# Substitutions in a minibinder against a MaoC-like domain protein

The target was a MaoC-like domain-containing protein from Alphaproteobacteria.

Target sequence: MSQGPAPNWIALPDAVLDTASAKVDAFARALAGGSPATFPAGHVPATYAFTVFAGAESGGRIEAIARERGAMLVHQAQAFTYHAPLERDRLYAVSLDWHANPERDDRLVLRGRVHDGDGPLLQEFTAEIVLFVNRKEPAHG

Starting binder sequence: MKVLKEKTFESENGKIEVTVRVVRKDDGRILVELDFRAKGEPELSKTIKFDFPPDDDVEDIVELALGLSKEERAELLALADALENL

In silico complex, binder last:
Amino acid sequence: MSQGPAPNWIALPDAVLDTASAKVDAFARALAGGSPATFPAGHVPATYAFTVFAGAESGGRIEAIARERGAMLVHQAQAFTYHAPLERDRLYAVSLDWHANPERDDRLVLRGRVHDGDGPLLQEFTAEIVLFVNRKEPAHG
Amino acid sequence: MKVLKEKTFESENGKIEVTVRVVRKDDGRILVELDFRAKGEPELSKTIKFDFPPDDDVEDIVELALGLSKEERAELLALADALENL
């Protein structure tokens, strides 16, 4: 087995994913353009867990990295791996981390892993983010 | 890996091509890949993958790949939009 250097994962603060029915319903309605008929009752949409990154702390840290480099963020790839479904009206533990590509410093990988307490991994997701440096000189300074 | 189906369609505004690919992985899991390509702007290409537990119902997978309803396509496009927000 041959691979490049192992990634240096950097932890973000742990998060809690809340599948309260009201929150899931609001997400599902936004996703479906106002019609939840495409989702079964009791369903947690497959991408719901990604909303933990909409929280200011985790998203703010990734945005801060871009700001320090004078760069814009572009989500180039996202992957979701499902092992077992989420249930409504539960709280799930989410571990979050990220790393820079050791060979491409304009690429970050963000990862979340959703567990049922100290039990099994239910879902994981990753996002590959590209930093585009805008090299425009300030027009007046 | 075995590609079971692949279908390309356009967003309703005609500016984005979406390729949906359904793949059976070597371990039996089902991978649904979405490739979004902005016409005329290849830097705005995006890939989303969903990896699901094994499912032996190939016709449901084929139906997903070939016959997505208008609502299901809108959901996939809305997913892509929602996932651009951190």

All structures and binding outcomes here were computed rather than measured.

## D51L and L86H

In the starting design, our initial reference, D51 on the binder's fourth strand made backbone hydrogen bonds with target F80 and Y82 and leaned on T81. The binder's terminal L86 only grazed the target. Computed binding held steady, so the reference stayed. Leucine kept aspartate's contacts, probably because backbone pairing asks little of a side chain. In a shifted pose, H86 hydrogen-bonded to target N134, while binder R29 lost its bond to target Y82.

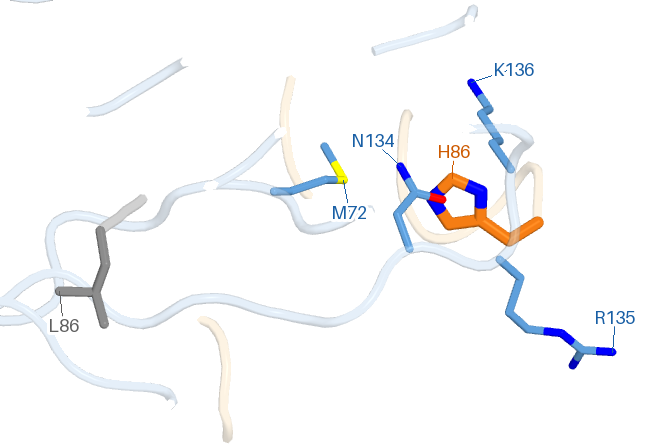
L86H near target M72, N134, R135 and K136, with the old side chain gray, the new one orange and target residues blue. The close-ups each come from a single predicted structure, whose polar contacts are dashed; the description keeps to bonds found in a majority of the models.

## T47I and F52H

Both positions lay on the fourth strand, where T47 paired with the backbone of target Q76 and Q78, and F52 rested on target Y82. This variant was predicted to bind more weakly. I47 kept the pairing and added target A77, but H52 scarcely reached Y82. The more polar ring may explain the loss, though neither substitution was tested alone.

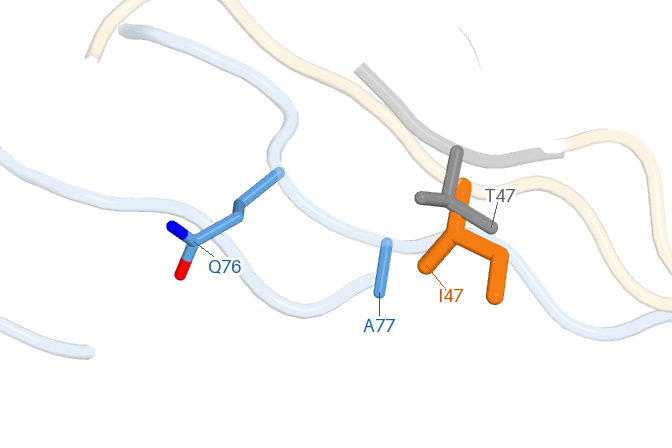
T47I beside target Q76 and A77.

## P53M and E84M

Binder P53, just past that strand, sat against target Y82 and H83, while the helical E84 brushed target H75. Computed binding barely moved. M53 retained only H83 and M84 found no lasting partner, so the added hydrophobic surface apparently had little to cover.

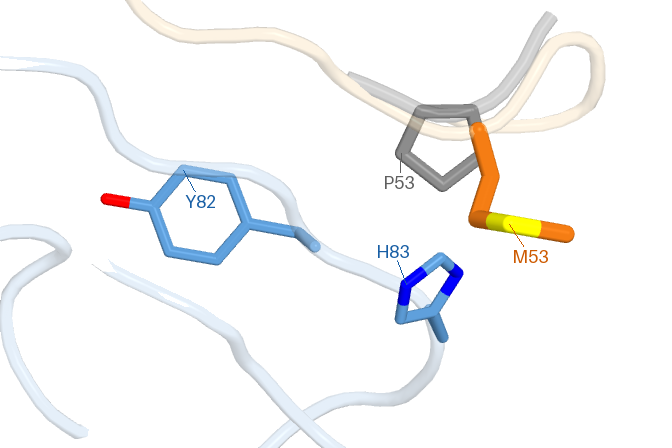
P53M with target Y82 and H83.

## K46F and F50R

On the fourth strand, K46 lightly touched target H75, Q76 and Q78, and F50 nestled against target T47, F80 and Y82. Computed binding fell sharply, and the binder could not be placed reliably. There were thus no new contacts to read, but putting a charged arginine into a largely aromatic patch is a plausible cause.

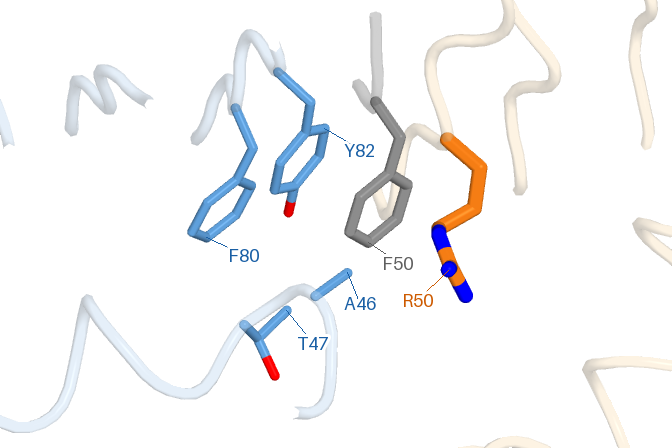
F50R with target A46, T47, F80 and Y82.

## R29K and E43D

R29 reached from the binder's third strand to hydrogen-bond with the backbone of target Y82, whereas the loop residue E43 had no stable contact. Although both substitutions preserved charge, the pair was computed to be strongly unfavorable and gave no dependable pose. Lysine may be a poor stand-in for arginine's longer, forked donor, though E43D could also have contributed.

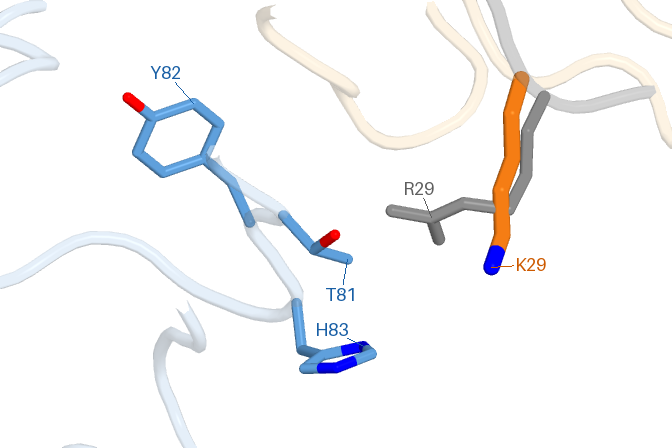
R29K near target T81, Y82 and H83.

## P53F and E71Y

Here the proline against target Y82 and H83 was replaced along with E71, which touched target T38 from the binder's helix. Computed binding went down. The pose moved, F53 extended its contacts to target A84 and P85, and Y71 made no steady contact. Perhaps the larger rings disturbed the fit more than they helped it.

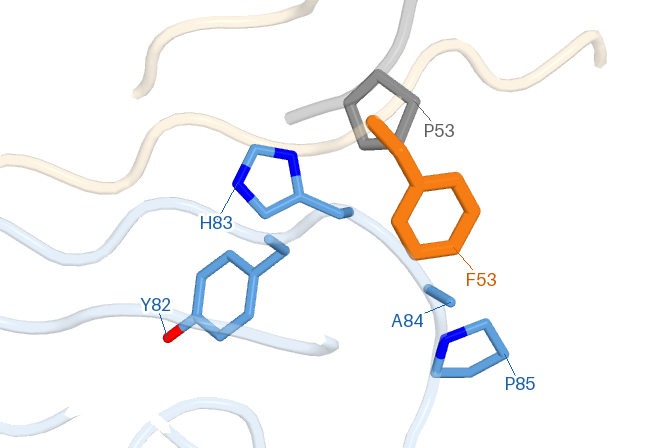
P53F with target Y82, H83, A84 and P85.

## K49E and L86H

Binder K49 paired with the backbone of target Q78 and F80 and lay over A79, while L86 was only loosely engaged. The variant was predicted to bind about as tightly as the reference. E49 kept the same contacts despite the reversed charge, suggesting that the backbone mattered most there. This time H86 merely skimmed target H75.

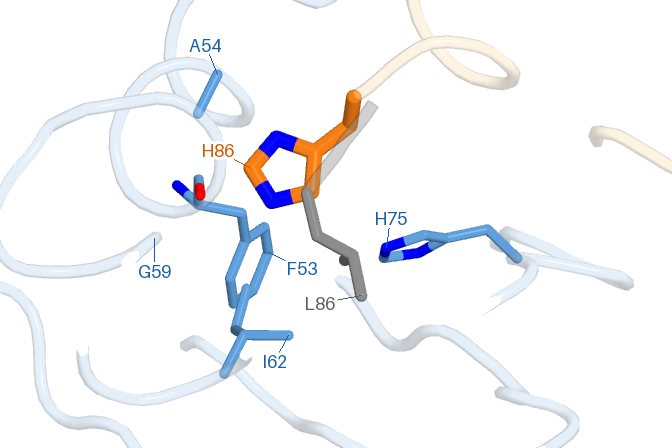
L86H near target F53, A54, G59, I62 and H75.

## K46T and E84L

Binder K46 had glancing contact with target H75, Q76 and Q78, and E84 with H75. The pair was computed to be neutral, leaving the starting design as the reference. As the pose adjusted, T46 hydrogen-bonded to the backbone of target H75 and Q76, while L84 had no regular partner. The contacts did not explain why the new bonding brought no gain.

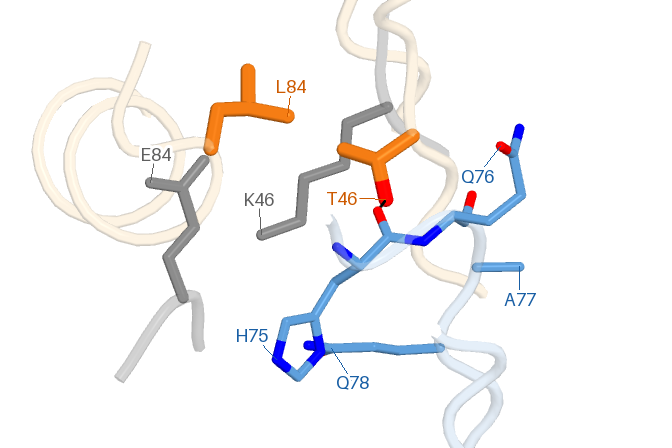
K46T and E84L with target H75, Q76, A77 and Q78.

## E71A and L83F

Both substitutions fell on the binder's helix, where E71 touched target T38 and L83 touched target F50 and Q78. Computed binding went up, and this variant became the reference. In a new pose, A71 met target L31 and F83 settled against target M72 and F132. A small side chain may have let the helix approach L31 while the ring found hydrophobic partners, but the credit cannot be divided.

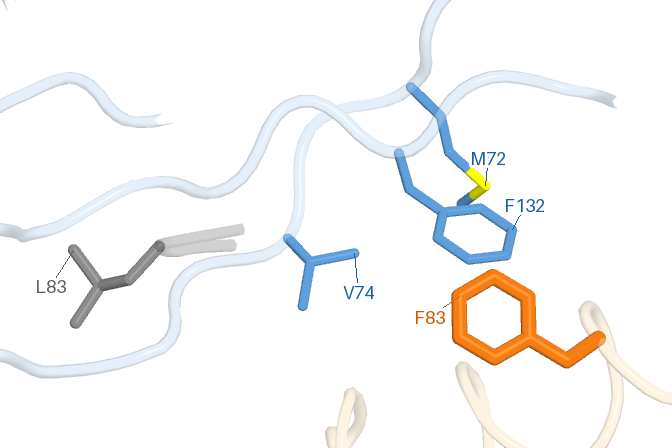
L83F with target M72, V74 and F132.

## P53F and L86T

In the new reference, P53 still lay against target Y82 and H83, and L86 grazed target N134. The variant was predicted to bind far more weakly. F53 gained a backbone hydrogen bond with Y82 and reached A84 and P85, while T86 had no steady contact. But the binder shifted, its K46 leaving target H75 and its L68 leaving target L31. Again, accommodating phenylalanine may have cost contacts elsewhere.

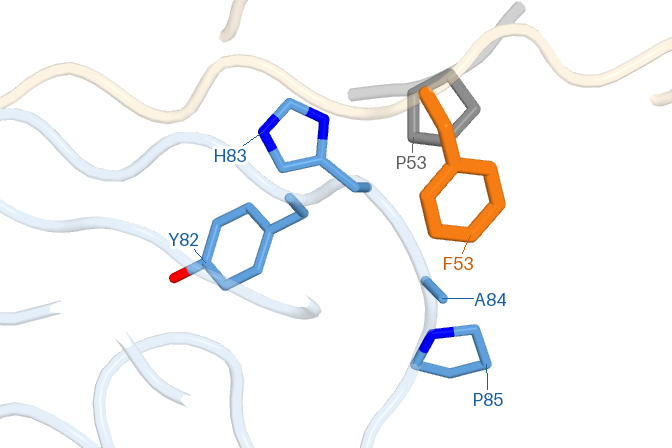
P53F alongside target Y82, H83, A84 and P85.

## F52E and L79F

Binder F52 rested on target Y82, and the helical L79 only just reached target M72. Computed binding dropped steeply. F79 found target F27, L31 and T47, but E52 hardly touched Y82, and the displaced binder lost contacts through R29, P53 and A71. As with histidine, a polar residue at 52 seemed a poor partner for tyrosine, though the bulk at 79 may also have hurt.

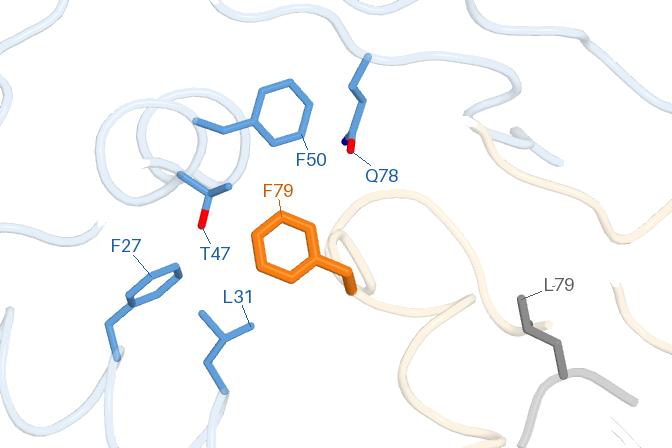
L79F with target F27, L31, T47, F50 and Q78.

## R29K and F83Q

Binder R29 bonded to the backbone of target Y82, and F83 lay against target M72 and F132. These substitutions were computed to be highly unfavorable. K29 lost its hold, and the pose shifted. Q83 kept the same neighbors, but its polar amide presumably suited them less well. Both R29K variants had fared badly, although neither isolated that substitution.

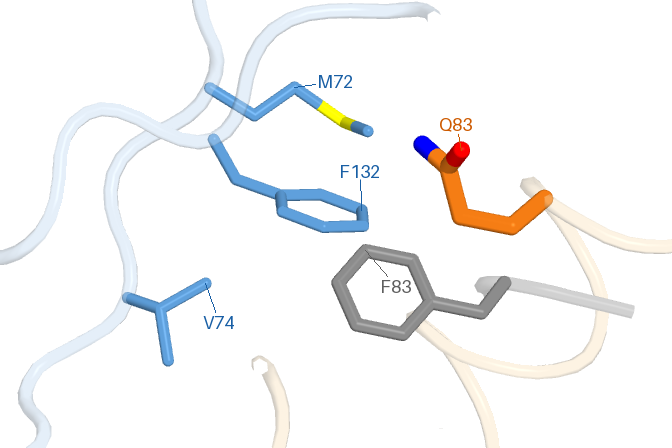
F83Q with target M72, V74 and F132.

## D51V and P53V

Binder D51 paired with target F80 and Y82, and P53 touched target Y82 and H83. Computed binding went down greatly, with no trustworthy pose to explain why. Earlier variants had tolerated leucine at 51 and methionine at 53, so valine's branching close to the backbone might have been awkward here.

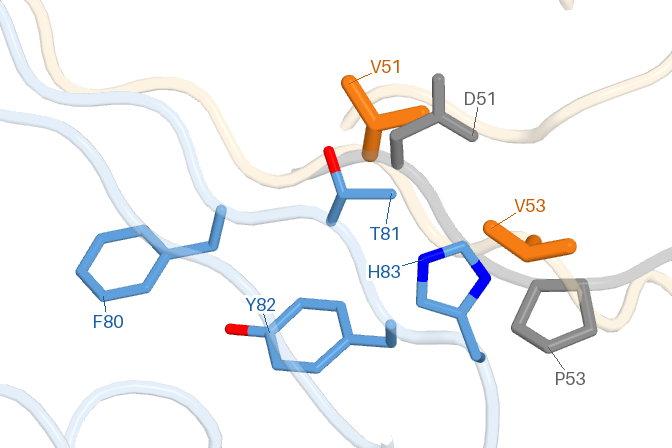
D51V and P53V with target F80, T81, Y82 and H83.

## F50L

Binder F50 was now in contact with target A46, T47, F80 and Y82. This single substitution was predicted to tighten binding and gave us the next reference. L50 touched only F80 and Y82. Elsewhere, binder E43 gained a backbone hydrogen bond to target Q76, and binder I48 left F80. Leucine, smaller but still hydrophobic, may have let the strand seat more comfortably.

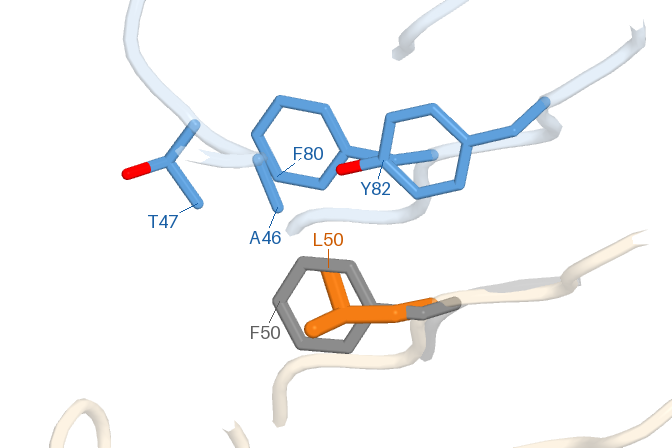
F50L with target A46, T47, F80 and Y82.

## E33V and L64E

E33, on the binder's third strand, had no steady target contact, while the helical L64 touched target A46. Computed binding rose, and both substitutions were carried into the reference. E64 lay against target F39, P45 and A46 and hydrogen-bonded to the A46 backbone, which a leucine side chain cannot do. That makes it the likelier contributor, although V33, still out of contact, might have stabilized its strand.

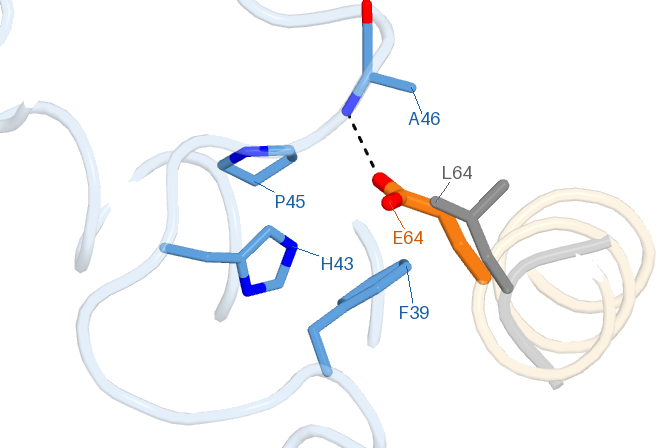
L64E with target F39, H43, P45 and A46.

## S45K and I61L

S45, in the loop before the binder's fourth strand, brushed target Q76, and the helical I61 had no persistent contact. The variant was predicted to bind more weakly. Neither new side chain gained a partner, but binder E43 lost target Q76 and F132, and binder L44 lost target V74. The lysine may have unsettled the neighboring loop.

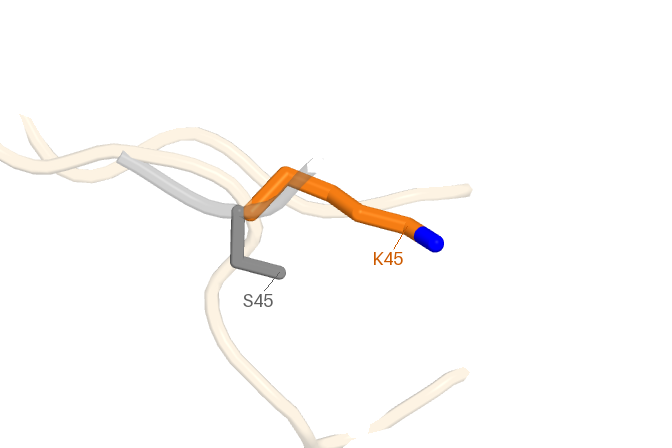
The S45K substitution in the binder.

## V62W and E72Q

Neither of these residues on the binder's helix made steady contact with the target. Computed binding was essentially unchanged, and the reference stood. W62 and Q72 also stayed clear, which probably explains why even tryptophan made little difference.

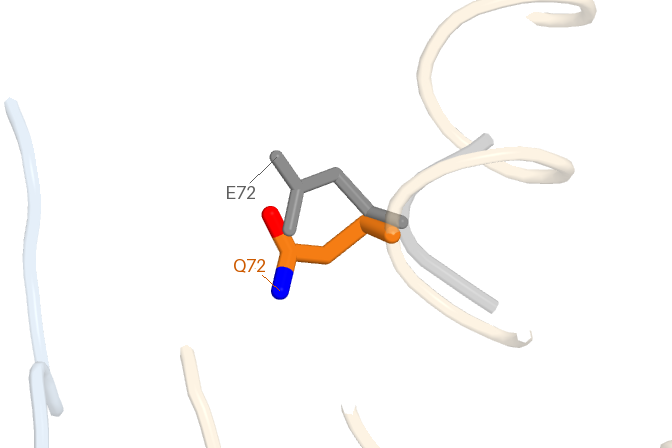
The E72Q substitution in the binder.

## E12P and S45K

Binder E12 sat in a loop without stable target contact, and S45 grazed target Q76. This pair was computed to be very unfavorable. P12 gained no partner and K45 still only grazed Q76, while the same E43 and L44 contacts disappeared. Proline may have added strain within the binder, though the contacts did not account for the larger drop.

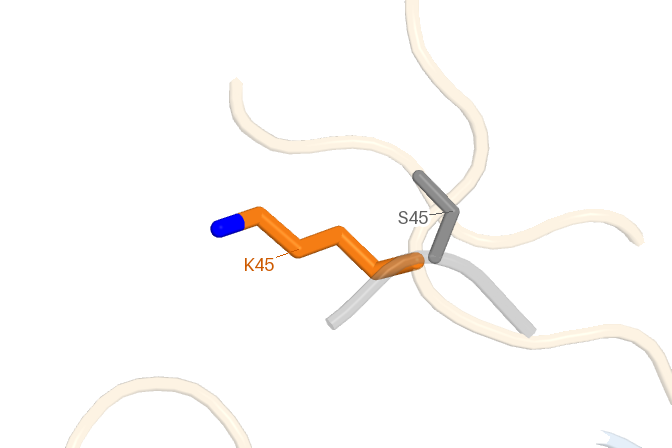
Binder position 45 with the S45K substitution.

## D27N and S45K

D27, another binder loop residue without a steady partner, was changed together with the serine beside target Q76. Computed binding went down. N27 stayed out of contact, K45 skimmed target H75 and Q76, and the pose moved. The E43 and L44 contacts vanished once more, and their loss with three different companion substitutions points toward S45K as the cause.

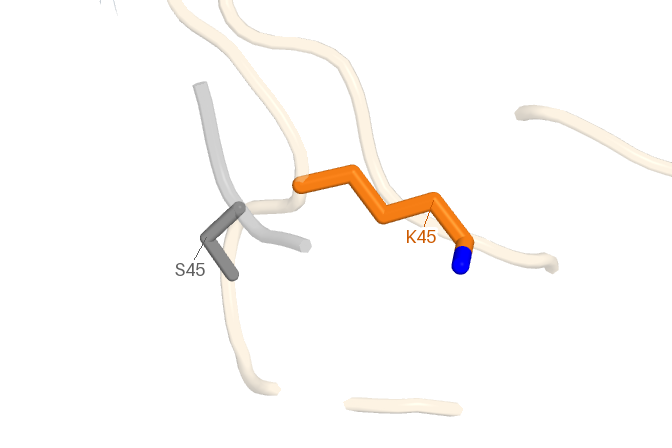
Serine and lysine at binder position 45.

## The resulting design

The best design carried E33V, F50L, L64E, E71A and L83F. It was predicted to bind far more tightly than the start, with a confidently modelled interface.

Final binder sequence: MKVLKEKTFESENGKIEVTVRVVRKDDGRILVVLDFRAKGEPELSKTIKLDFPPDDDVEDIVEEALGLSKAERAELLALADAFENL

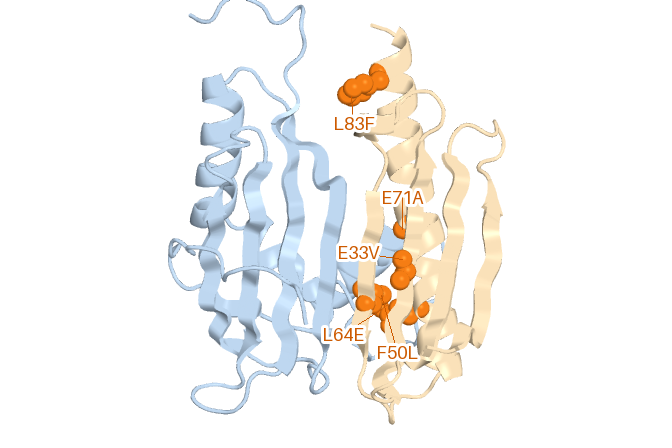
The final complex, with the target pale blue, the binder pale orange and side chains that differ from the start as orange spheres.

## What this target wants

The predictions favor a binder strand that pairs, through positions 47, 49 and 51, with the backbone of target Q76, Q78, F80 and Y82. Side chains at 49 and 51 appear fairly permissive. Around target F80, Y82 and H83, the favored binder residues are leucine at 50, phenylalanine at 52, proline at 53 and arginine at 29. Serine at 45 seems to preserve the loop that meets target V74, Q76 and F132.

On the helix, the predictions favor glutamate at 64 for the target A46 backbone, a small residue at 71 against target L31, and an aromatic ring at 83 against target M72 and F132.

They argue against polar or charged residues at binder positions 50, 52 and 83, lysine at 29 or 45, phenylalanine at 53, and valines at 51 and 53 together. Most of these lessons came from paired substitutions, so they remain inferences, and only F50L was tested alone.